The binder, an antibody Fv, covers a patch of the Bacteroidales UPF0102 protein SAMN05660349_03009 made up of short strands, neighbouring loops and parts of two helices.

Target sequence: MITFVQIIHMATHNITGKEGEAFARQYLEDKGYRILHCNWRYRHKELDIVASDGKELVVVEVKTRSDNYLVSPLESVDAAKIKCIVSAADVYARKFNVDLSIRFDIIAVVKCADGYRAEHIEDAFYAPLRK

Starting design: VH: QVQLKESGPGLVAPSQSLSITCTVSGLSITDNFFNWVRQPPGKGLEWLGMISPEGGTKYNSTLKSRLSISKDNSKSQIFLKMNSLQTIDDARYYCVRENSGIIALDYWGQGTLVTVSA VL: QAVVTQESALTTSPGETVTLTCRSSTGAVADKFIANWVQEKPDHLFTGLIGAAGRRVPGVPARFSGSLIGDKAALTITGAQTEDEAIYFCALLYNNRWVFGGGTKLTVL

Predicted structure:
């Protein structure tokens, strides 16, 4: 069983944020998610991917890693970033009159010798986590 | 006050192309998903394809080679093009807004009837 | 490609509760399908009723509700009215593409 730390050590290339987001989008589509918005920007708020699995609105933060990093996706999401994502999701929900429960996920993407690899962490954080 | 209005040719000769324009008022098309749906006479609904806010498209897999969807945000218009029409393509063609807040096919145009005949 | 199956016709009476169902040939609707319900009234008048997670489109009367029952999507009309006589289509979002059912003709006598 290959852990995420072992996957990061297998990474062979730098990957741009744009490449990581493109892979994450395709990954979610392959799992049956409806992609609603990508790279959504409004009034200084940014969301990487907004999608739905039919039950929830899913806000996805995409992390890209190169072989220069040894930090897991969970360790790289700090309280300040969570506040930004939650604030942006609140603005999104008001603008689009969202009447679905909102879930926050992380997808970490690395490029390895044999292609892209991803770890998808569902329910990675919640709105009240900053307490 | 949200209105979607389809405008098409009415009559199309076999093997020719169909172009339909959906003109939208009462909302901006820039941030919205739009779908094309058709209904053959006396039959059910068939989804043709969609266009996303950023201009990405998805198509009905059996019709994909014959379909093209595009839009012009400045004109509030969504376009459907279908090639190589045959009599099986007789239908009323609808422009449909997809509400991203609840993922609903909520606003429908009145549709435009297309008949393929010699 | 999934086949979406609905009852072809149902009859009810004013004030009664009626439930329409929607099934996918590829598996339970709850397993990553987004279900919609759409009403067709005479002269090709289409309106959306129910979006994802059973959410009612704003302006749709409260007697319309969407749910999942077993492996199917369901539209329930609680206290049917004569103006509810219409054709009701299920639409399932699967693999980022919509598929419509054949429609259920509801008669209210």
């Amino acid at each position: 069983m290959i852990t995420f730390v072992q996957i990061i050590h297998m990474a062979t290339h730098n990957i741009t944020g744009k490449e990581g987001e493109a892979f994450a989008r395709q990954y979610l589509e392959d799992k049956g998610y409806r992609i609603l918005h990508c790279n959504w920007r409004y009034r200084h708020k940014e969301l990487d991917i907004v999608a739905s699995d039919g039950k929830e609105l899913v806000v996805v933060e995409v992390k890209t890693r190169s072989d220069n990093y040894l930090v897991s996706p969970l360790e790289s999401v700090d309280a300040a970033k969570i506040k930004c994502i939650v604030s942006a999701a609140d603005v999104y929900a008001r603008k689009f009159n969202v009447d679905l429960s909102i879930r926050f996920d992380i997808i970490a993407v690395v490029k390895c010798a044999d292609g892209y690899r991803a770890e998808h962490i569902e329910d990675a954080f919640y709105a009240p986590l900053r307490k | 006050q949200v209105q979607l209005k389809e405008s098409g040719p009415g009559l199309v000769a076999p093997s020719q192309s169909l172009s339909i324009t959906c003109t939208v008022s009462g909302l901006s098309i820039t941030d919205n998903f739009f779908n094309w749906v058709r209904q053959p006479p006396g039959k059910g609904l068939e989804w043709l394809g969609m266009i996303s806010p950023e201009g990405g498209t998805k198509y009905n897999s059996t019709l994909k080679s014959r379909l093209s969807i595009s839009k012009d945000n400045s004109k509030s218009q969504i376009f459907l093009k279908m090639n190589s029409l045959q009599t099986i393509d007789d239908a009323r063609y609808y422009c449909v807004r997809e509400n991203s807040g609840i993922i609903a096919l909520d606003y429908w145009g009145q549709g435009t009837l297309v008949t393929v005949s010699a | 490609q999934a086949v979406v199956t609905q009852e072809s016709a149902l009859t009810t009476s004013p004030g009664e509760t009626v439930t329409l169902t929607c099934r996918s040939s590829t598996g339970a609707v709850a397993d990553k399908f987004i279900a919609n319900w759409v009403q067709e009234k005479p002269d090709h008048l289409f309106t959306g009723l129910i979006g994802a997670a059973g959410r009612r489109v704003p302006g749709v009367p409260a007697r319309f509700s969407g749910s999942l029952i077993g492996d199917k999507a369901a539209l329930t009309i609680t206290g049917a009215q004569t103006e509810d006589e219409a054709i009701y289509f299920c639409a399932l979002l699967y693999n980022n593409r919509w598929v419509f059912g054949g429609g259920t003709k509801l008669t209210v006598l």

Every structure and outcome here comes from computer prediction, and none from an assay. Numbering is sequential along each chain. Binder residues are marked heavy or light, and all others belong to the target.

## Heavy G101T/I103F

For the heavy G101T/I103F mutant, the predicted strength of binding shrinks. In the starting design, these CDR-H3 residues do different jobs: heavy G101 makes a backbone-to-backbone hydrogen bond with D99, and heavy I103 rests on L36. The mutant cannot be placed reliably on the target. Threonine may restrict the backbone or phenylalanine may crowd L36, but the two effects cannot be separated.

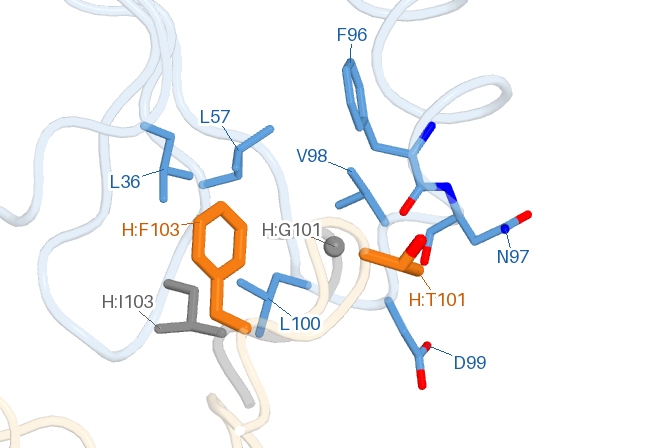
Heavy G101T/I103F laid onto the earlier pose near L36 and D99, with old side chains gray, new ones orange and target residues blue. Throughout, dashed lines are the polar contacts of just the one model drawn; the text counts only contacts that most of the models share.

## Light K32Y/L93Y

Should the binder carry light K32Y/L93Y, its affinity is expected to fall. Light K32 in CDR-L1 has no lasting contact, while light L93 in CDR-L3 lies against R34. With both tyrosines, the binding mode becomes uncertain. Perhaps a ring is too bulky beside R34.

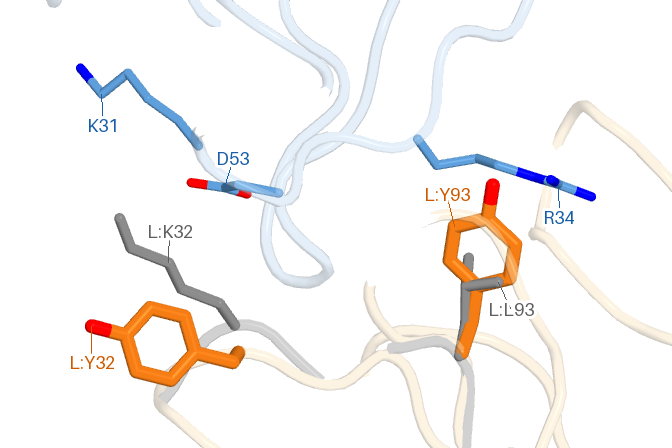
Light K32Y/L93Y laid onto the earlier pose, with K31, R34 and D53.

## Light F33I/I34E

Light F33I/I34E vs. the running best: weaker predicted binding. In CDR-L1, light F33 makes no consistent contact and light I34 sits against G54. No dependable pose emerges for the mutant. A glycine exposes backbone that a nonpolar side chain can cover, and glutamate near the acidic D53 is plausibly a poor replacement.

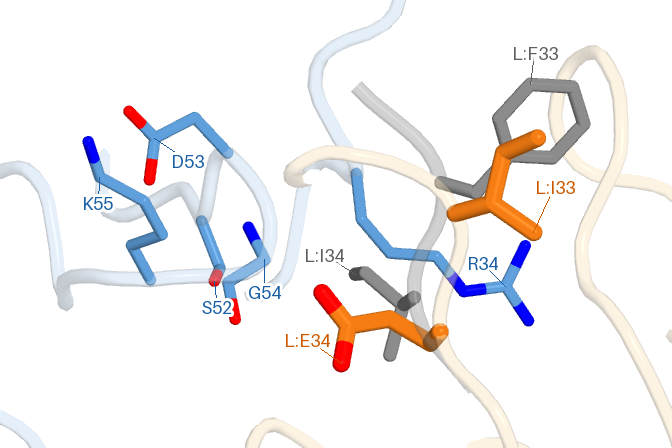
Light F33I/I34E beside R34, D53, G54 and K55.

## Heavy I103N with light N96E

Computed affinity following heavy I103N/light N96E decreases relative to the running best. Heavy I103 supplies a hydrophobic contact with L36, and light N96 in CDR-L3 grazes E29, Y33, R34 and I35. The mutant's placement is unresolved. Either a polar amide against L36 or an acid near E29 could be responsible.

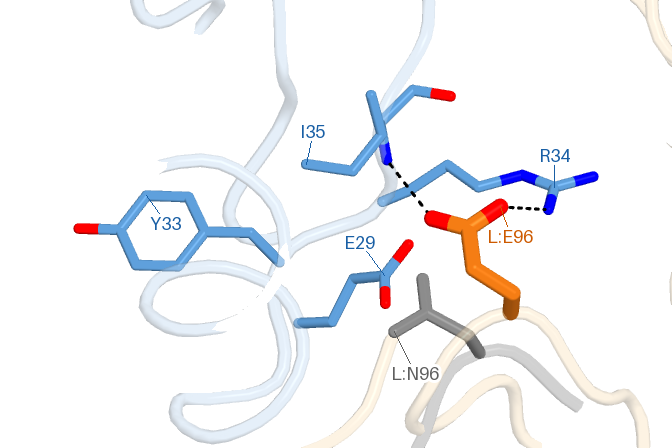
Light N96E with E29, Y33, R34 and I35.

## Heavy E54R

Modelled binding after heavy E54R is weaker. The CDR-H2 glutamate forms a salt bridge with R25, and the arginine mutant has no well-defined pose. Reversing the charge probably turns attraction into repulsion. The starting design remains the running best.

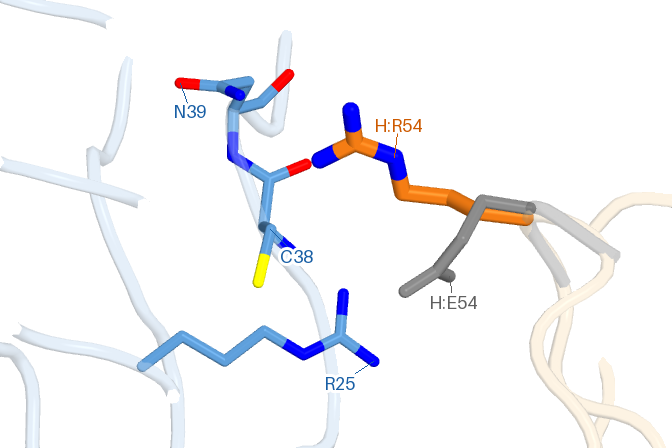
Heavy E54R laid onto the earlier pose, with R25, C38 and N39.

## Heavy S100M

For the heavy S100M mutant, the predicted strength of binding grows greatly. The CDR-H3 serine only brushes L36, H37, Y92 and F96, whereas methionine settles against L36 and H37. A longer, nonpolar side chain seems to fill this largely hydrophobic patch better. The gain comes despite losing the bridge from heavy E54 to R25 and the packing of heavy I103 on L36. This mutant becomes the running best.

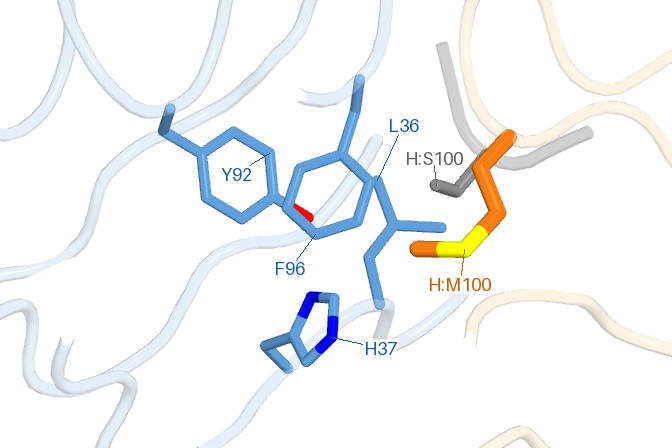
Heavy S100M among L36, H37, Y92 and F96.

## Heavy M100I with light A53M

Should the binder carry heavy M100I/light A53M, its affinity is expected to hold roughly steady. Isoleucine keeps L36 and exchanges H37 for F96. In CDR-L2, light A53 has a backbone hydrogen bond with G54 and touches K55; methionine gives up that bond and lies across G54, K55 and L100. Light A52 leaves G54, while light N96 gains a hydrogen bond to the Y33 backbone and contact with R34. Gains and losses may cancel, and neither substitution is kept.

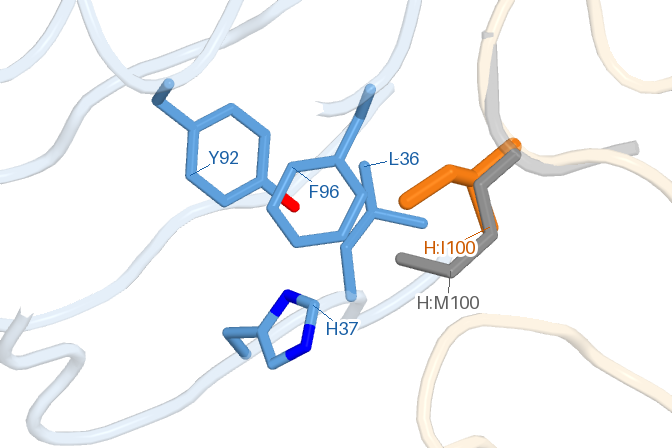
Heavy M100I with L36, H37, Y92 and F96.

## Light K32G/R55K

Light K32G/R55K vs. the running best: much weaker predicted binding. Light K32 only skims G32, but light R55 in CDR-L2 donates a hydrogen bond to the D99 backbone. The mutant cannot be positioned with confidence. Lysine keeps the charge but lacks arginine's reach and hydrogen-bonding geometry, and glycine may also loosen CDR-L1.

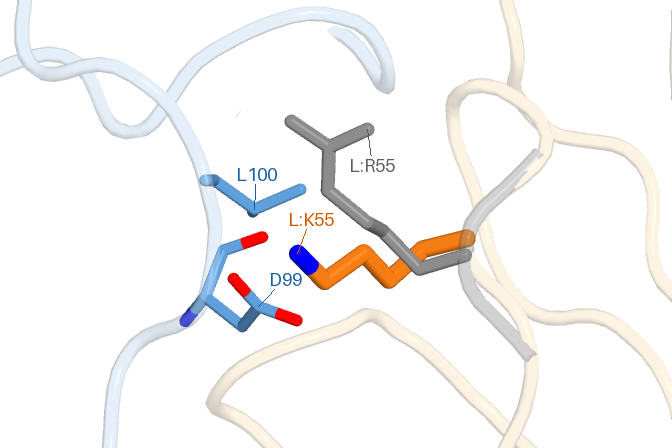
Light R55K laid onto the earlier pose, with D99 and L100.

## Heavy E98I with light Y94F

Computed affinity following heavy E98I/light Y94F decreases sharply from the running best. Heavy E98 in CDR-H3 forms a salt bridge with R34, and light Y94 in CDR-L3 rests on G32. No trustworthy complex is obtained. Isoleucine cannot balance the charge of R34, a seemingly larger loss than the tyrosine's hydroxyl.

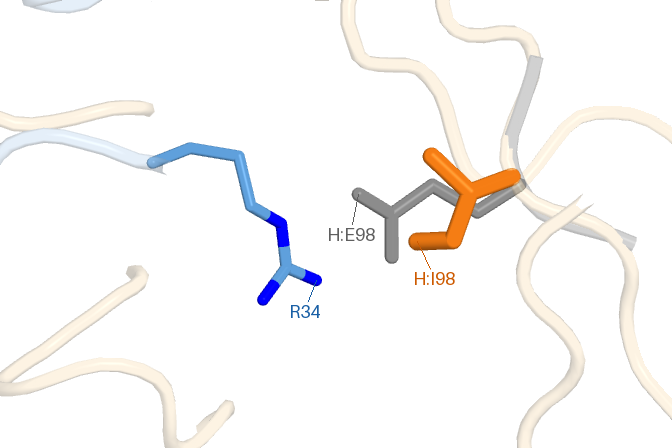
Heavy E98I laid onto the earlier pose, with R34.

## Heavy F33Y/G101R

Modelled binding after heavy F33Y/G101R is much weaker. Heavy F33 in CDR-H1 covers R34 and L36, but the pose shifts and tyrosine merely grazes R43. Arginine at heavy 101 loses the backbone bond with D99 and finds no stable partner, and light A53 loses its bond with G54. Both mutants that replace this glycine fare worse, suggesting little room for a side chain, although each carries a second substitution.

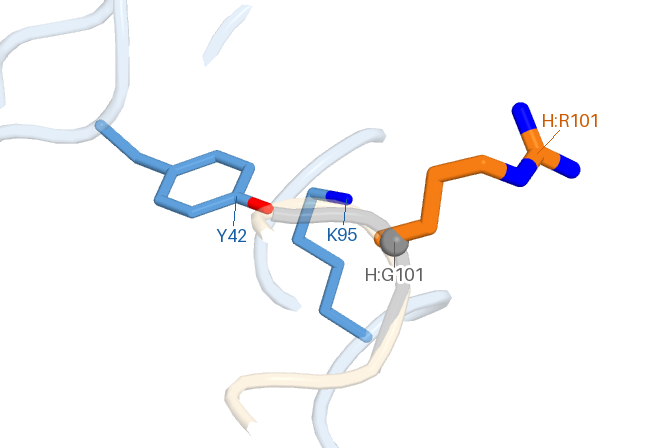
Heavy G101R with Y42 and K95, the old binder laid onto the new pose.

## Heavy I103L with light Y94F

For the heavy I103L/light Y94F mutant, the predicted strength of binding persists at about the same level. Heavy I103 now just brushes S52, and leucine adds only glancing contacts with R34 and L36. Light F94 rests on G32 as tyrosine does, while heavy M100 loses H37. Since light Y94F is tolerated here, heavy E98I is the likelier cause of the earlier drop. The running best is unchanged.

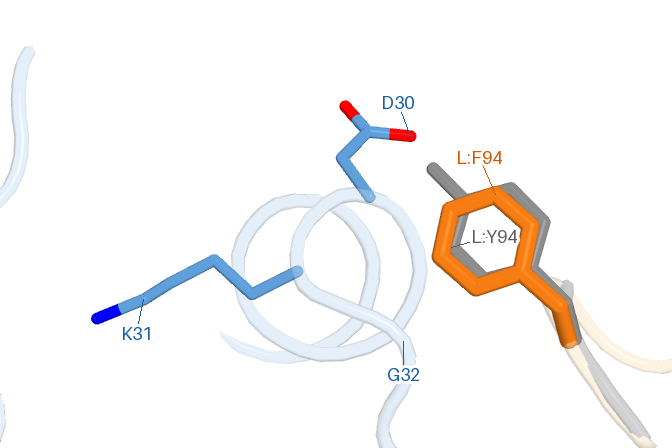
Light Y94F beside D30, K31 and G32.

## Light A52L/A53T

Should the binder carry light A52L/A53T, its affinity is expected to fall steeply. Leucine keeps the contact of light A52 with G54 and adds L100, but threonine loses both the G54 backbone bond and the K55 contact. The binder shifts, parting heavy M100 from H37 and heavy I102 from D99. Light A53M also loses the G54 bond, in a mutant with no overall penalty, so the wider displacement, perhaps from crowding, is the likelier explanation.

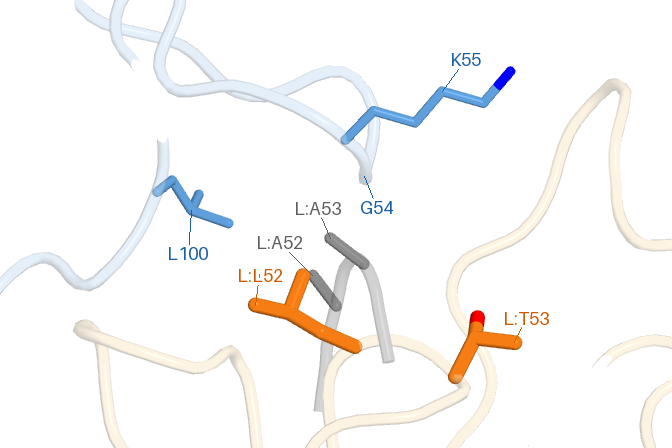
Light A52L/A53T with G54, K55 and L100.

## Heavy P53V/M100L

Heavy P53V/M100L vs. the running best: stronger predicted binding. Heavy P53 in CDR-H2 has no steady contact in the running best, whereas valine meets H37. Leucine at heavy 100 trades L36 and H37 for F96, so the pair appears to share out the hydrophobic patch. Heavy E54 regains its bridge with R25, and light N96 gains backbone hydrogen bonds with Y33 and R34. Neither substitution can be credited alone, and both are carried forward.

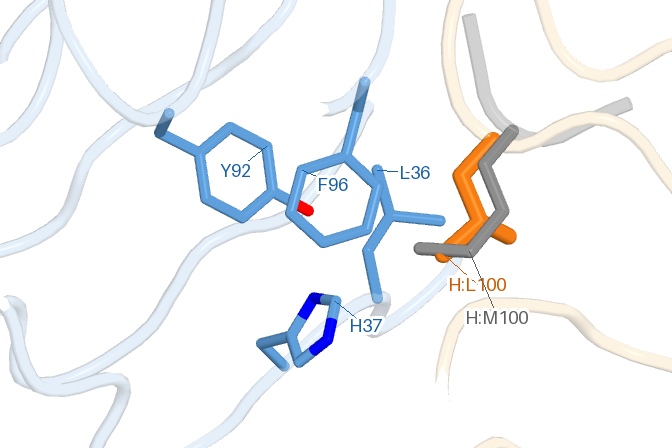
Heavy M100L with L36, H37, Y92 and F96.

## Heavy M50D/V53L

Computed affinity following heavy M50D/V53L decreases against the running best. Heavy M50 in CDR-H2 hardly reaches R34, while aspartate forms a salt bridge with it. Leucine keeps valine's contact with H37, and heavy L100 gains L36. Light N96 swaps its backbone bond with R34 for packing. These contacts do not readily explain the decline; burying another acid may cost more than the bridge returns.

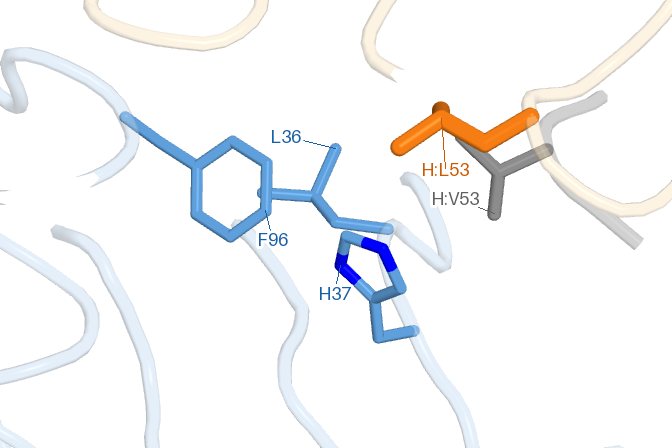
Heavy V53L with L36, H37 and F96.

## Light A30T/D31Y

Modelled binding after light A30T/D31Y is stronger. In CDR-L1, threonine loses the faint contact of light A30 with K55, but tyrosine lies against that lysine, where light D31 has no steady partner. An aromatic ring suits lysine's long aliphatic stem, and removing an acid near D53 may help, though neither substitution is tested alone. Both are kept.

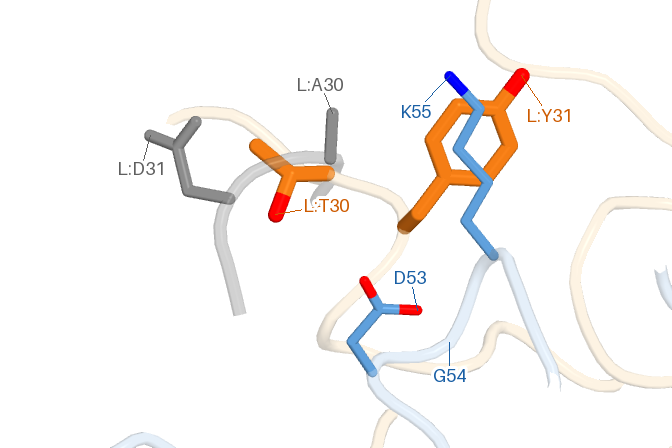
Light A30T/D31Y with D53, G54 and K55, the old binder laid onto the new pose.

## What the target wants

The best design overall carries heavy P53V/S100L and light A30T/D31Y. Its interface is modelled with confidence, and it is predicted to bind far more strongly than the start.

Final design: VH: QVQLKESGPGLVAPSQSLSITCTVSGLSITDNFFNWVRQPPGKGLEWLGMISVEGGTKYNSTLKSRLSISKDNSKSQIFLKMNSLQTIDDARYYCVRENLGIIALDYWGQGTLVTVSA VL: QAVVTQESALTTSPGETVTLTCRSSTGAVTYKFIANWVQEKPDHLFTGLIGAAGRRVPGVPARFSGSLIGDKAALTITGAQTEDEAIYFCALLYNNRWVFGGGTKLTVL

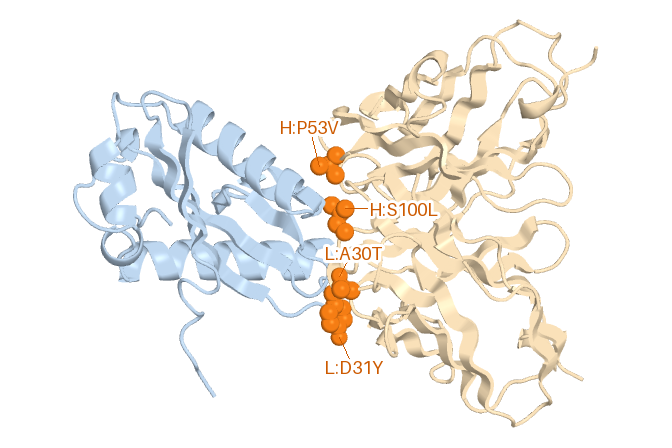
The final complex, with the target pale blue, the binder pale orange and the side chains that differ from the start as orange spheres.

The predictions favor nonpolar side chains over L36, H37 and F96. The clearest case is heavy 100, where methionine improves on serine and leucine serves alongside heavy V53. Heavy F33 and I103 cover L36, and the ring of light Y31 rests on K55.

Around this patch, the favored design pairs charges: heavy E98 with R34, heavy D31 with K95, heavy K58 with E29 and light R55 with D99. Heavy E54 ends up hydrogen-bonded to the C38 backbone. Heavy G101, light A53 and light N96 bond to the backbone at D99, G54 and Y33/R34, respectively.

The predictions argue against a positive charge at heavy 54. On the less certain evidence of paired substitutions, they also disfavor replacing heavy E98, heavy G101 or light R55, enlarging light A52 and A53 together, and adding acids at heavy 50, light 34 or light 96.